Substitutions in a minibinder against a lactose-specific EIIA protein

The target is the PTS system lactose-specific EIIA component from Megamonas.

Target sequence: MNTEKVAFDIISLAGDAKAELQKALKLAHEGKFAETQSLIDKASEQLQQAHKLQTQELLTREANGEKLSFNVLISHAQDYLMTTYTLKDVAVEIINLYQILKK

Starting binder sequence: SAEEREAAIVLSEIARALRENGEDEAASLVQGVADLIADAPELVSESARVVARRLERMLASGDVSEDVSSLLRAGKHVLEDLEWLLSQ

Modelled complex:
């Protein structure tokens, strides 16, 4: 799998996970908790997939010899992955807080 | 800003990949937003929102390969985040 496709797939998967987490947060803000755990679980699965692709991409870069200059596409993909992992951890805590406050 | 310039590079790469996969209309729309970042930055937020919605409609049609689906989703996510950044 070439590095561009890996980066596009990471952005796609991490972006999908971000959307699931944002939906879970919105529902929790509205006091609707029935689906929040399944949305978090789906986001976790998507992030795990994206993380596996990141590992494969690093190996591909080493095997092919990196052309010079900064690779913005790969950097952007890694930012999506890392920031969305952080969002997941924070979203879980915020949803717990909503459950306490709205019960 | 540095984030806008980064987005332009990423969108240009997505547009190139879309065109290589025969999605000329989607490629032109995505590249158009990337070009606006340098050429008319005041139009970027609205254009990013409009194009992201168009990509979402193309995804909803369900008539695309997995590779094209991934590119359209990546483009949509980058455009939505760019729109959000600029409407703060």
């Amino acid at each position: 799998m070439n590095t561009e496709k890996v980066a596009f797939d990471i952005i796609s998967l991490a972006g999908d996970a971000k959307a699931e987490l944002q939906k879970a947060l919105k529902l929790a803000h509205e006091g609707k908790f029935a689906e929040t755990q399944s949305l978090i679980d789906k986001a976790s699965e998507q992030l795990q997939q994206a993380h596996k692709l990141q590992t494969q991409e690093l190996l591909t870069r080493e095997a092919n010899g990196e052309k010079l200059s900064f690779n913005v596409l790969i950097s952007h993909a890694q930012d999506y992955l890392m920031t969305t992992y952080t969002l997941k951890d924070v979203a879980v805590e915020i949803i717990n807080l909503y459950q306490i406050l709205k019960k | 800003s540095a984030e806008e310039r980064e987005a332009a590079i990423v969108l240009s790469e997505i547009a190139r990949a879309l065109r290589e996969n025969g999605e000329d209309e989607a490629a032109s729309l995505v590249q158009g937003v990337a070009d606006l970042i340098a050429d008319a930055p005041e139009l970027v937020s609205e254009s990013a929102r409009v194009v992201a919605r168009r990509l979402e409609r193309m995804l909803a049609s369900g008539d695309v390969s997995e590779d094209v689906s991934s590119l359209l989703r990546a483009g949509k996510h980058v455009l939505e985040d760019l729109e959000w950044l600029l409407s703060q």

All structures and effects on binding described here come from computational prediction rather than measurement.

Design 1. V10L/I14Y enlarges two side chains on the binder's first helix, where V10 rests against target L73 and H76, and I14 against target F8. The design is a much poorer predicted binder than its parent, the starting sequence, and is set aside. It cannot be placed reliably on the target, perhaps because there is no room for one or both larger residues.

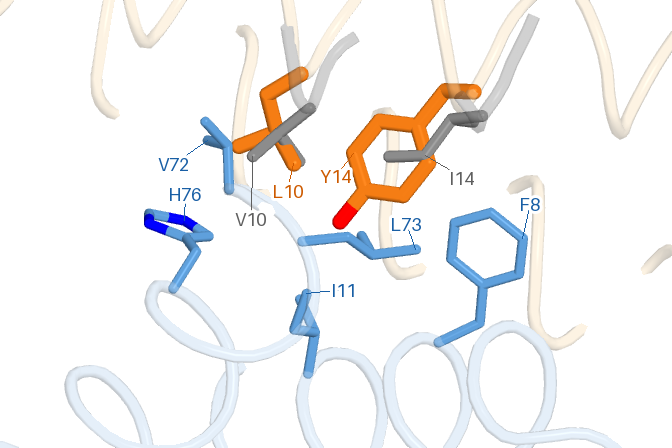
V10L/I14Y near target F8, L73 and H76, with old side chains in gray, new ones in orange and target residues in blue. Here and below, any dashes link polar atoms that lie close in one sampled model; a bond that most other predictions lack is treated as absent in the text.

Design 2. H77L replaces a histidine on the binder's fourth helix that touches target S12, G15, D16 and Y80 and hydrogen-bonds to D16 and, through backbone, to Y80. The result is a far poorer predicted binder, so H77 stays. No dependable complex emerges. Leucine's side chain cannot form hydrogen bonds, and losing those to target D16 is a likely cause.

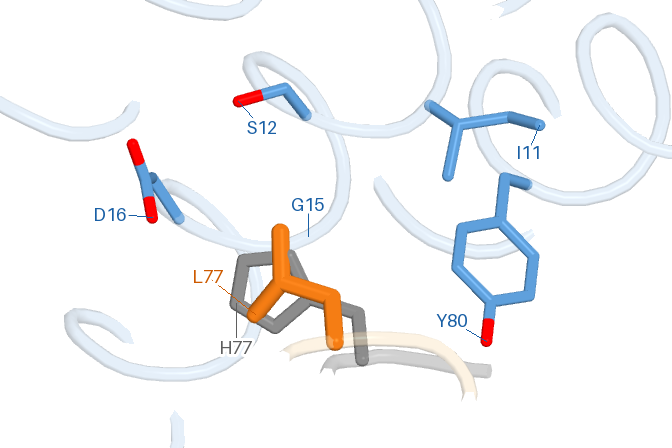
H77L beside target S12, G15, D16 and Y80.

Design 3. I14V/A74S alters the binder's hydrophobic contacts with target F8 and I11, respectively. This is a poorer predicted binder than the parent sequence, which stands. Its position on the target is uncertain. Valine may cover less of the F8 ring, and serine puts a hydroxyl beside nonpolar I11, so either could be responsible.

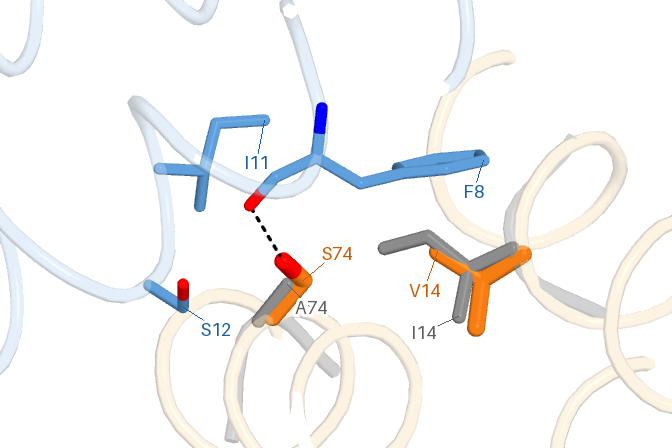
I14V/A74S with target F8, I11 and S12.

Design 4. D67P/H77S changes binder D67, which forms a salt bridge with target K5, and H77, the partner of target D16 and Y80. The pair makes a much poorer predicted binder and is dropped. The complex is too uncertain to assign new contacts. Proline removes a charge and restricts the backbone, while serine is probably too short to span histidine's partners.

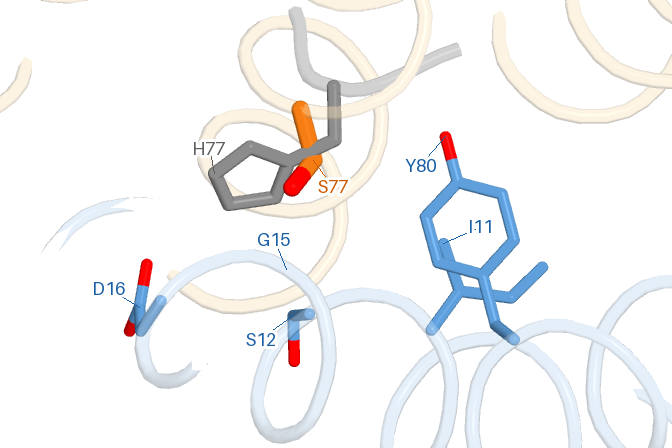
H77S near target S12, D16 and Y80.

Design 5. A74Y puts an aromatic ring where the binder's alanine methyl meets target I11. Tyrosine gives a far poorer predicted binder, and alanine is retained. There is no well-defined binding mode. The fourth helix probably lies too close to the target here to admit a large side chain.

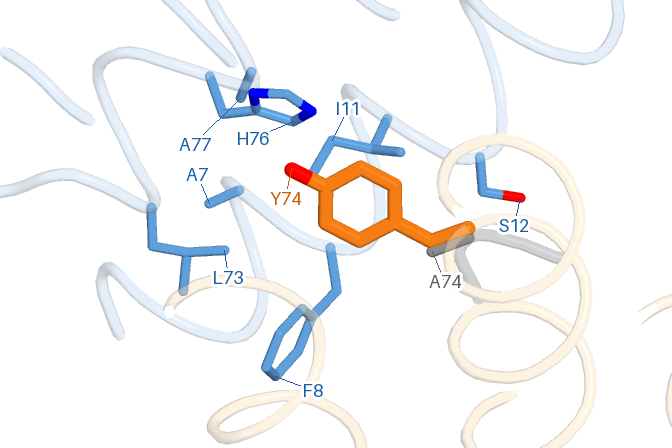
A74Y laid onto the parent's pose, among target F8, I11, S12, L73 and H76.

Design 6. E3P changes a residue at the start of the binder's first helix that has no consistent contact with the target. The design is a better predicted binder and becomes the parent sequence. P3 also lacks a regular partner, so contacts do not explain the gain. Proline is often well suited to the first turn of a helix and may help define its beginning.

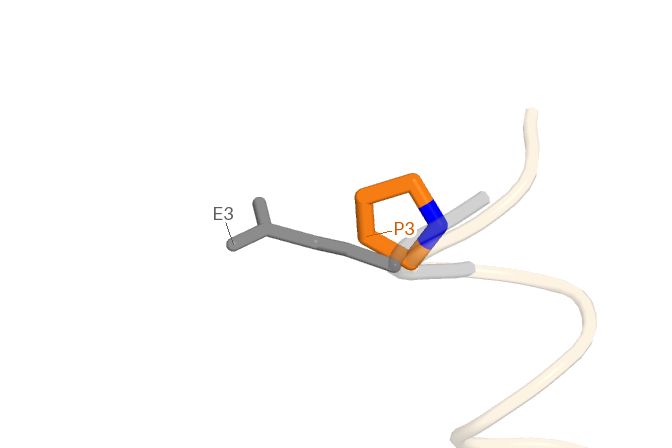
E3P on the binder, with no target residue close enough to be drawn.

Design 7. E13L/S69D replaces binder E13, which leans on target F8 but lies near the like charge of target E4, and binder S69, which has no stable target contact. It is a much poorer predicted binder, and neither substitution is kept. L13 touches target F8 and L73, while D69 finds no lasting partner. Exchanging repulsion for hydrophobic contact looks favorable, so the contacts leave this loss unexplained.

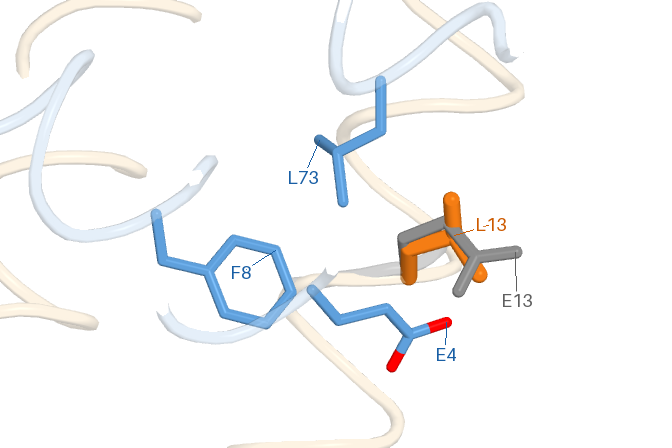
E13L with target E4, F8 and L73.

Design 8. I14E/D81N alters binder I14, which lies against target F8, and D81, which forms a salt bridge with target K18 and a hydrogen bond with target Y80. A far poorer predicted binder results, leaving the parent sequence unchanged. No trustworthy placement is found. Burying a carboxylate beside F8 is probably costly, and neutral asparagine cannot preserve the salt bridge.

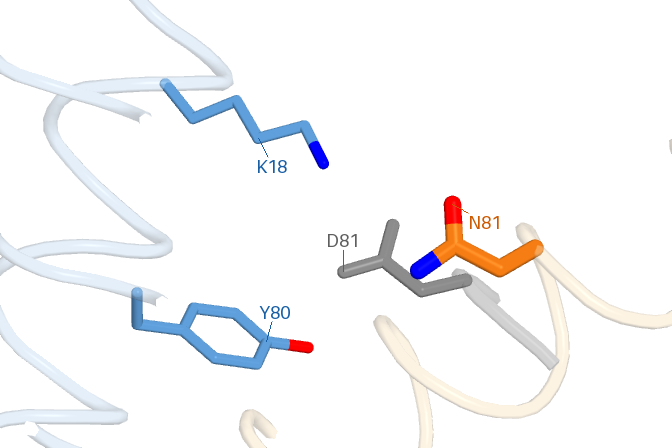
D81N laid onto the parent's pose, beside target K18 and Y80.

Design 9. E13L alone replaces the binder glutamate next to target F8 and E4. This is a poorer predicted binder and is not carried forward. Leucine now contacts target L73 but loses F8, although contact with both did not rescue design 7. The larger loss in that design suggests that S69D adds a penalty, at least alongside L13.

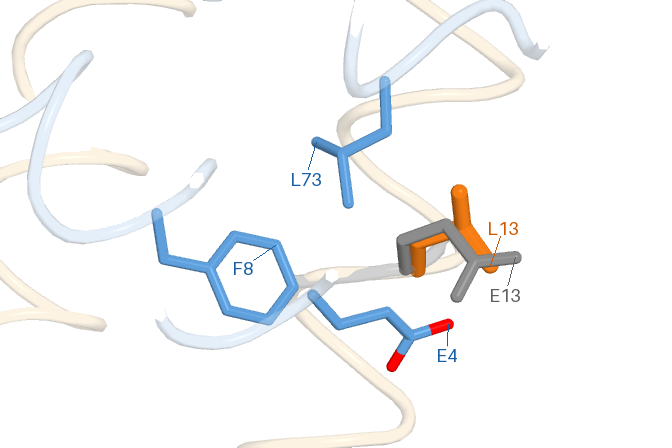
E13L near target E4, F8 and L73.

Design 10. E13Y/D63G changes the same glutamate beside target F8 and E4, together with a binder loop residue that has no regular target contact. The combination is a better predicted binder, and both substitutions join E3P in the parent sequence. Y13 lies across target E4, F8 and L73, while binder V78 loses its packing against target Y80. Tyrosine may help by covering more surface than leucine, which also removes the charge. G63 stays out of contact but could ease the loop's turn, so the credit cannot be assigned.

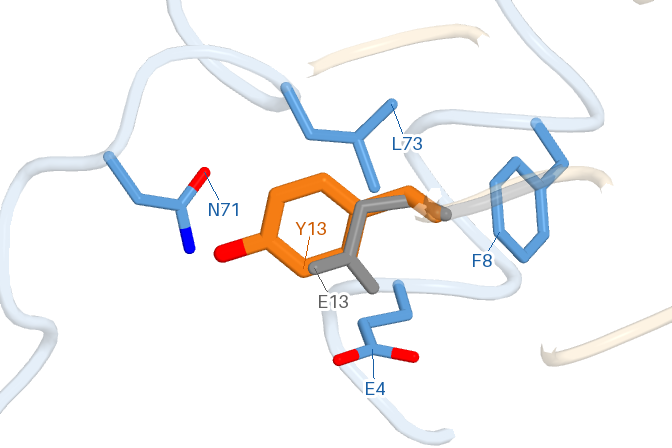
E13Y among target E4, F8, N71 and L73.

Design 11. S70T adds a methyl group to a binder serine that hydrogen-bonds to target D9. The design is a comparable predicted binder, and the parent sequence stays as it is. T70 nestles against target F8 and D9 without that hydrogen bond, and binder H77 loses its packing with target Y80. These gains and losses appear to cancel.

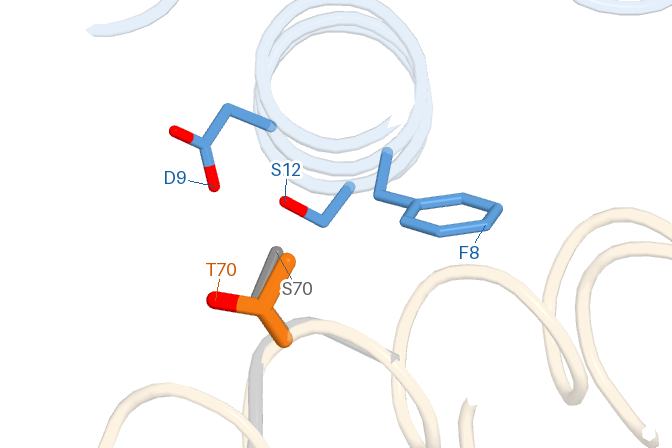
S70T beside target F8, D9 and S12.

Design 12. V10I/Y13I places isoleucine at binder V10, which touches target L73 and H76, and at Y13, which spans target E4, F8 and L73. Compared with the parent sequence it is a much poorer predicted binder, and it is discarded. I10 adds a contact with target V72, while I13 keeps F8 and L73 but loses E4. The missing ring may matter, as may crowding at position 10, which design 1 also enlarges.

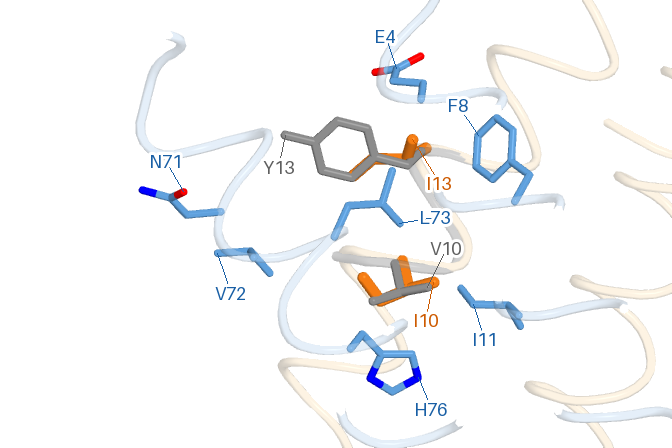
V10I/Y13I with target E4, F8, V72, L73 and H76.

Design 13. E6R/V78I changes binder E6, which touches target V72 and H76, hydrogen-bonds to H76 and sits near the like charge of target D79. Binder V78 only grazes target I11, H76 and Y80. The outcome is a far poorer predicted binder, so neither substitution is adopted. R6 keeps V72 and forms a salt bridge with D79 but loses H76. Binder I78 settles against target I11 and H76, and binder V10 gains target V72. The lost hydrogen bond may outweigh these additions, or isoleucine may crowd the interface.

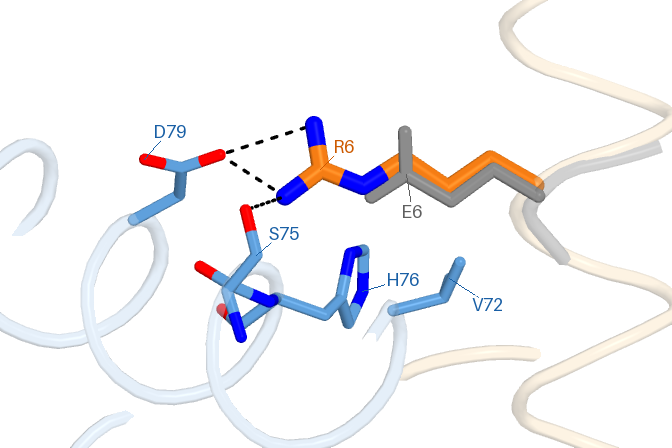
E6R near target V72, H76 and D79.

Design 14. L43R/S70T combines a change on the binder's third helix, where L43 has no persistent target contact, with replacement of the serine that bonds to target D9. Together they give a better predicted binder, which becomes the parent sequence. T70 again meets target F8 and D9, R43 has no regular partner, and binder H77 loses packing against target D16 while keeping its hydrogen bonds. Since S70T alone makes little difference, the gain seems to need L43R, by itself or with threonine. Contacts do not explain it, and an effect on the binder's fold or overall charge is possible.

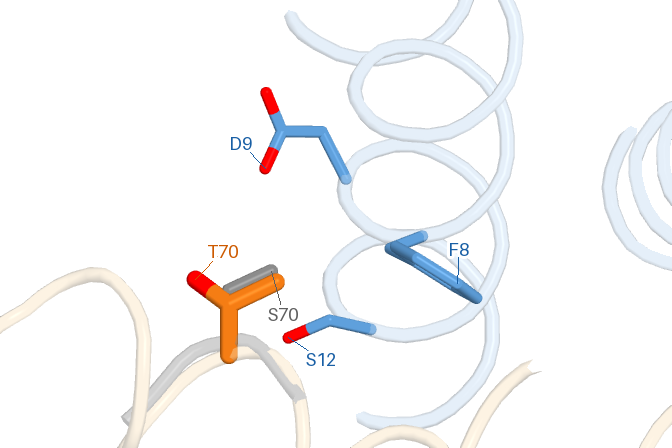
S70T with target F8, D9 and S12.

Design 15. R73Y replaces a binder arginine that lies against target S12, hydrogen-bonds to it and forms a salt bridge with target D16. The tyrosine version is a poorer predicted binder, and R73 remains. Y73 only brushes those two residues, suggesting that this polar patch needs the reach and positive charge of arginine.

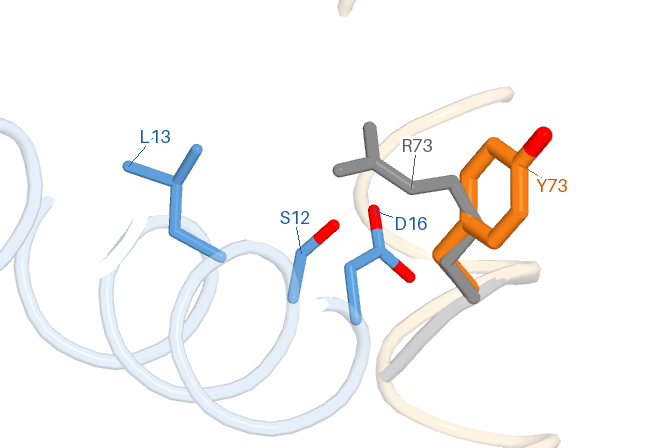
R73Y beside target S12, L13 and D16.

Design 16. E6D/D81E shortens the binder acid that meets target V72 and H76 and lengthens the one that bonds to target K18 and Y80. This design is a much poorer predicted binder and is set aside. D6 retains only V72. E81 hydrogen-bonds to H76 and touches Y80, but loses the K18 salt bridge and the Y80 hydrogen bond. With both charges conserved, side-chain length probably matters at one or both sites.

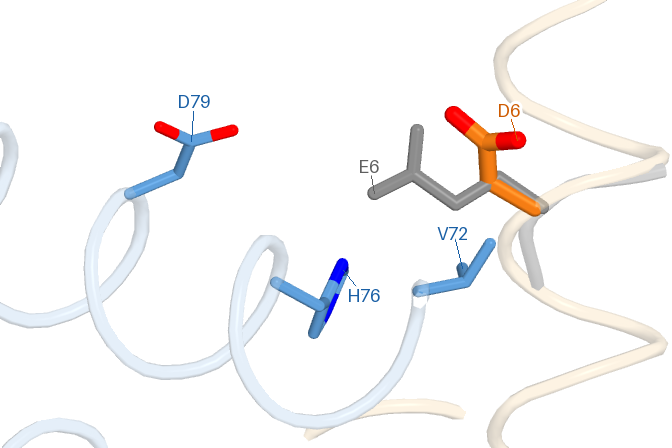
E6D with target V72, H76 and D79.

Design 17. L71Y/D81G changes binder L71, which rests on target F8, and D81, the partner of target K18 and Y80. It yields a far poorer predicted binder, and the parent sequence is retained. Y71 touches target K5 as well as F8, and binder H77 regains packing with target D16, but G81 holds no consistent contact. Loss of the aspartate's bonds is a plausible cause that also fits designs 8 and 16, though position 81 is never changed alone.

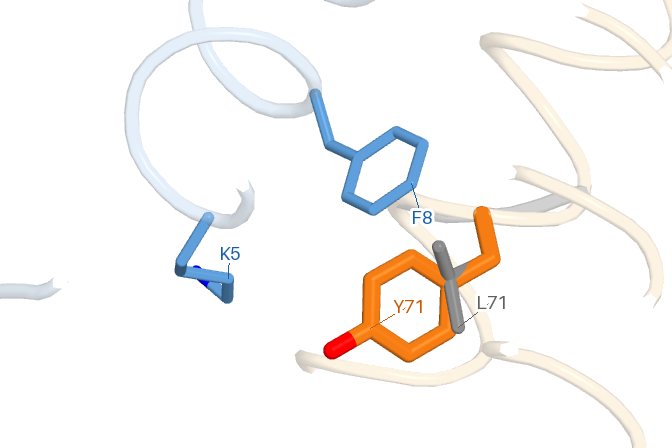
L71Y near target K5 and F8.

The best overall is design 14, which carries E3P/E13Y/L43R/D63G/S70T and is a much better predicted binder than the starting sequence.

Final binder sequence: SAPEREAAIVLSYIARALRENGEDEAASLVQGVADLIADAPERVSESARVVARRLERMLASGGVSEDVSTLLRAGKHVLEDLEWLLSQ

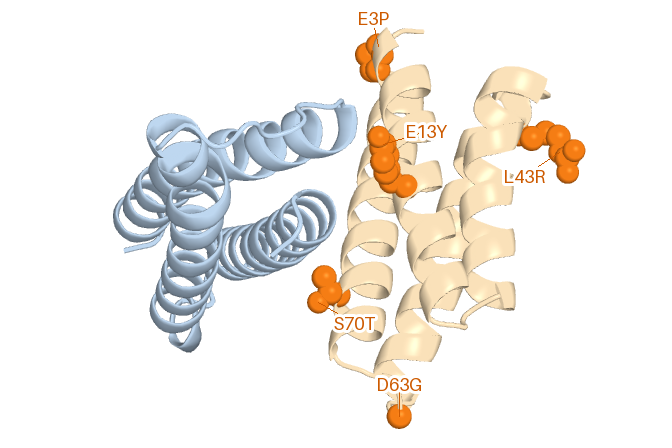
The final complex, with the target in pale blue, the binder in pale orange and side chains that differ from the start as orange spheres.

The predictions favor a binder whose first and fourth helices fit closely around target F8, using binder Y13, I14, A17, T70 and L71. Nearby, binder I9 and V10 cover target V72, L73 and H76, and the small A74 meets target I11. Position 13 appears to suit a broad aromatic side chain better than an aliphatic one, while position 70 accepts serine or threonine. Designs with more bulk at 10, 14 or 74, or more polarity at 14 or 74, are poorer predicted binders, although only A74Y is tested alone.

Around this hydrophobic center, the predictions favor polar side chains of suitable length and charge: binder E6 for target H76, D67 for target K5, R73 and H77 for target S12 and D16, and D81 for target K18 and Y80. The evidence is most direct for R73 and H77. Trading these interactions for additional contacts elsewhere is disfavored, whereas substitutions outside the interface, such as E3P, can improve predicted binding while leaving them intact.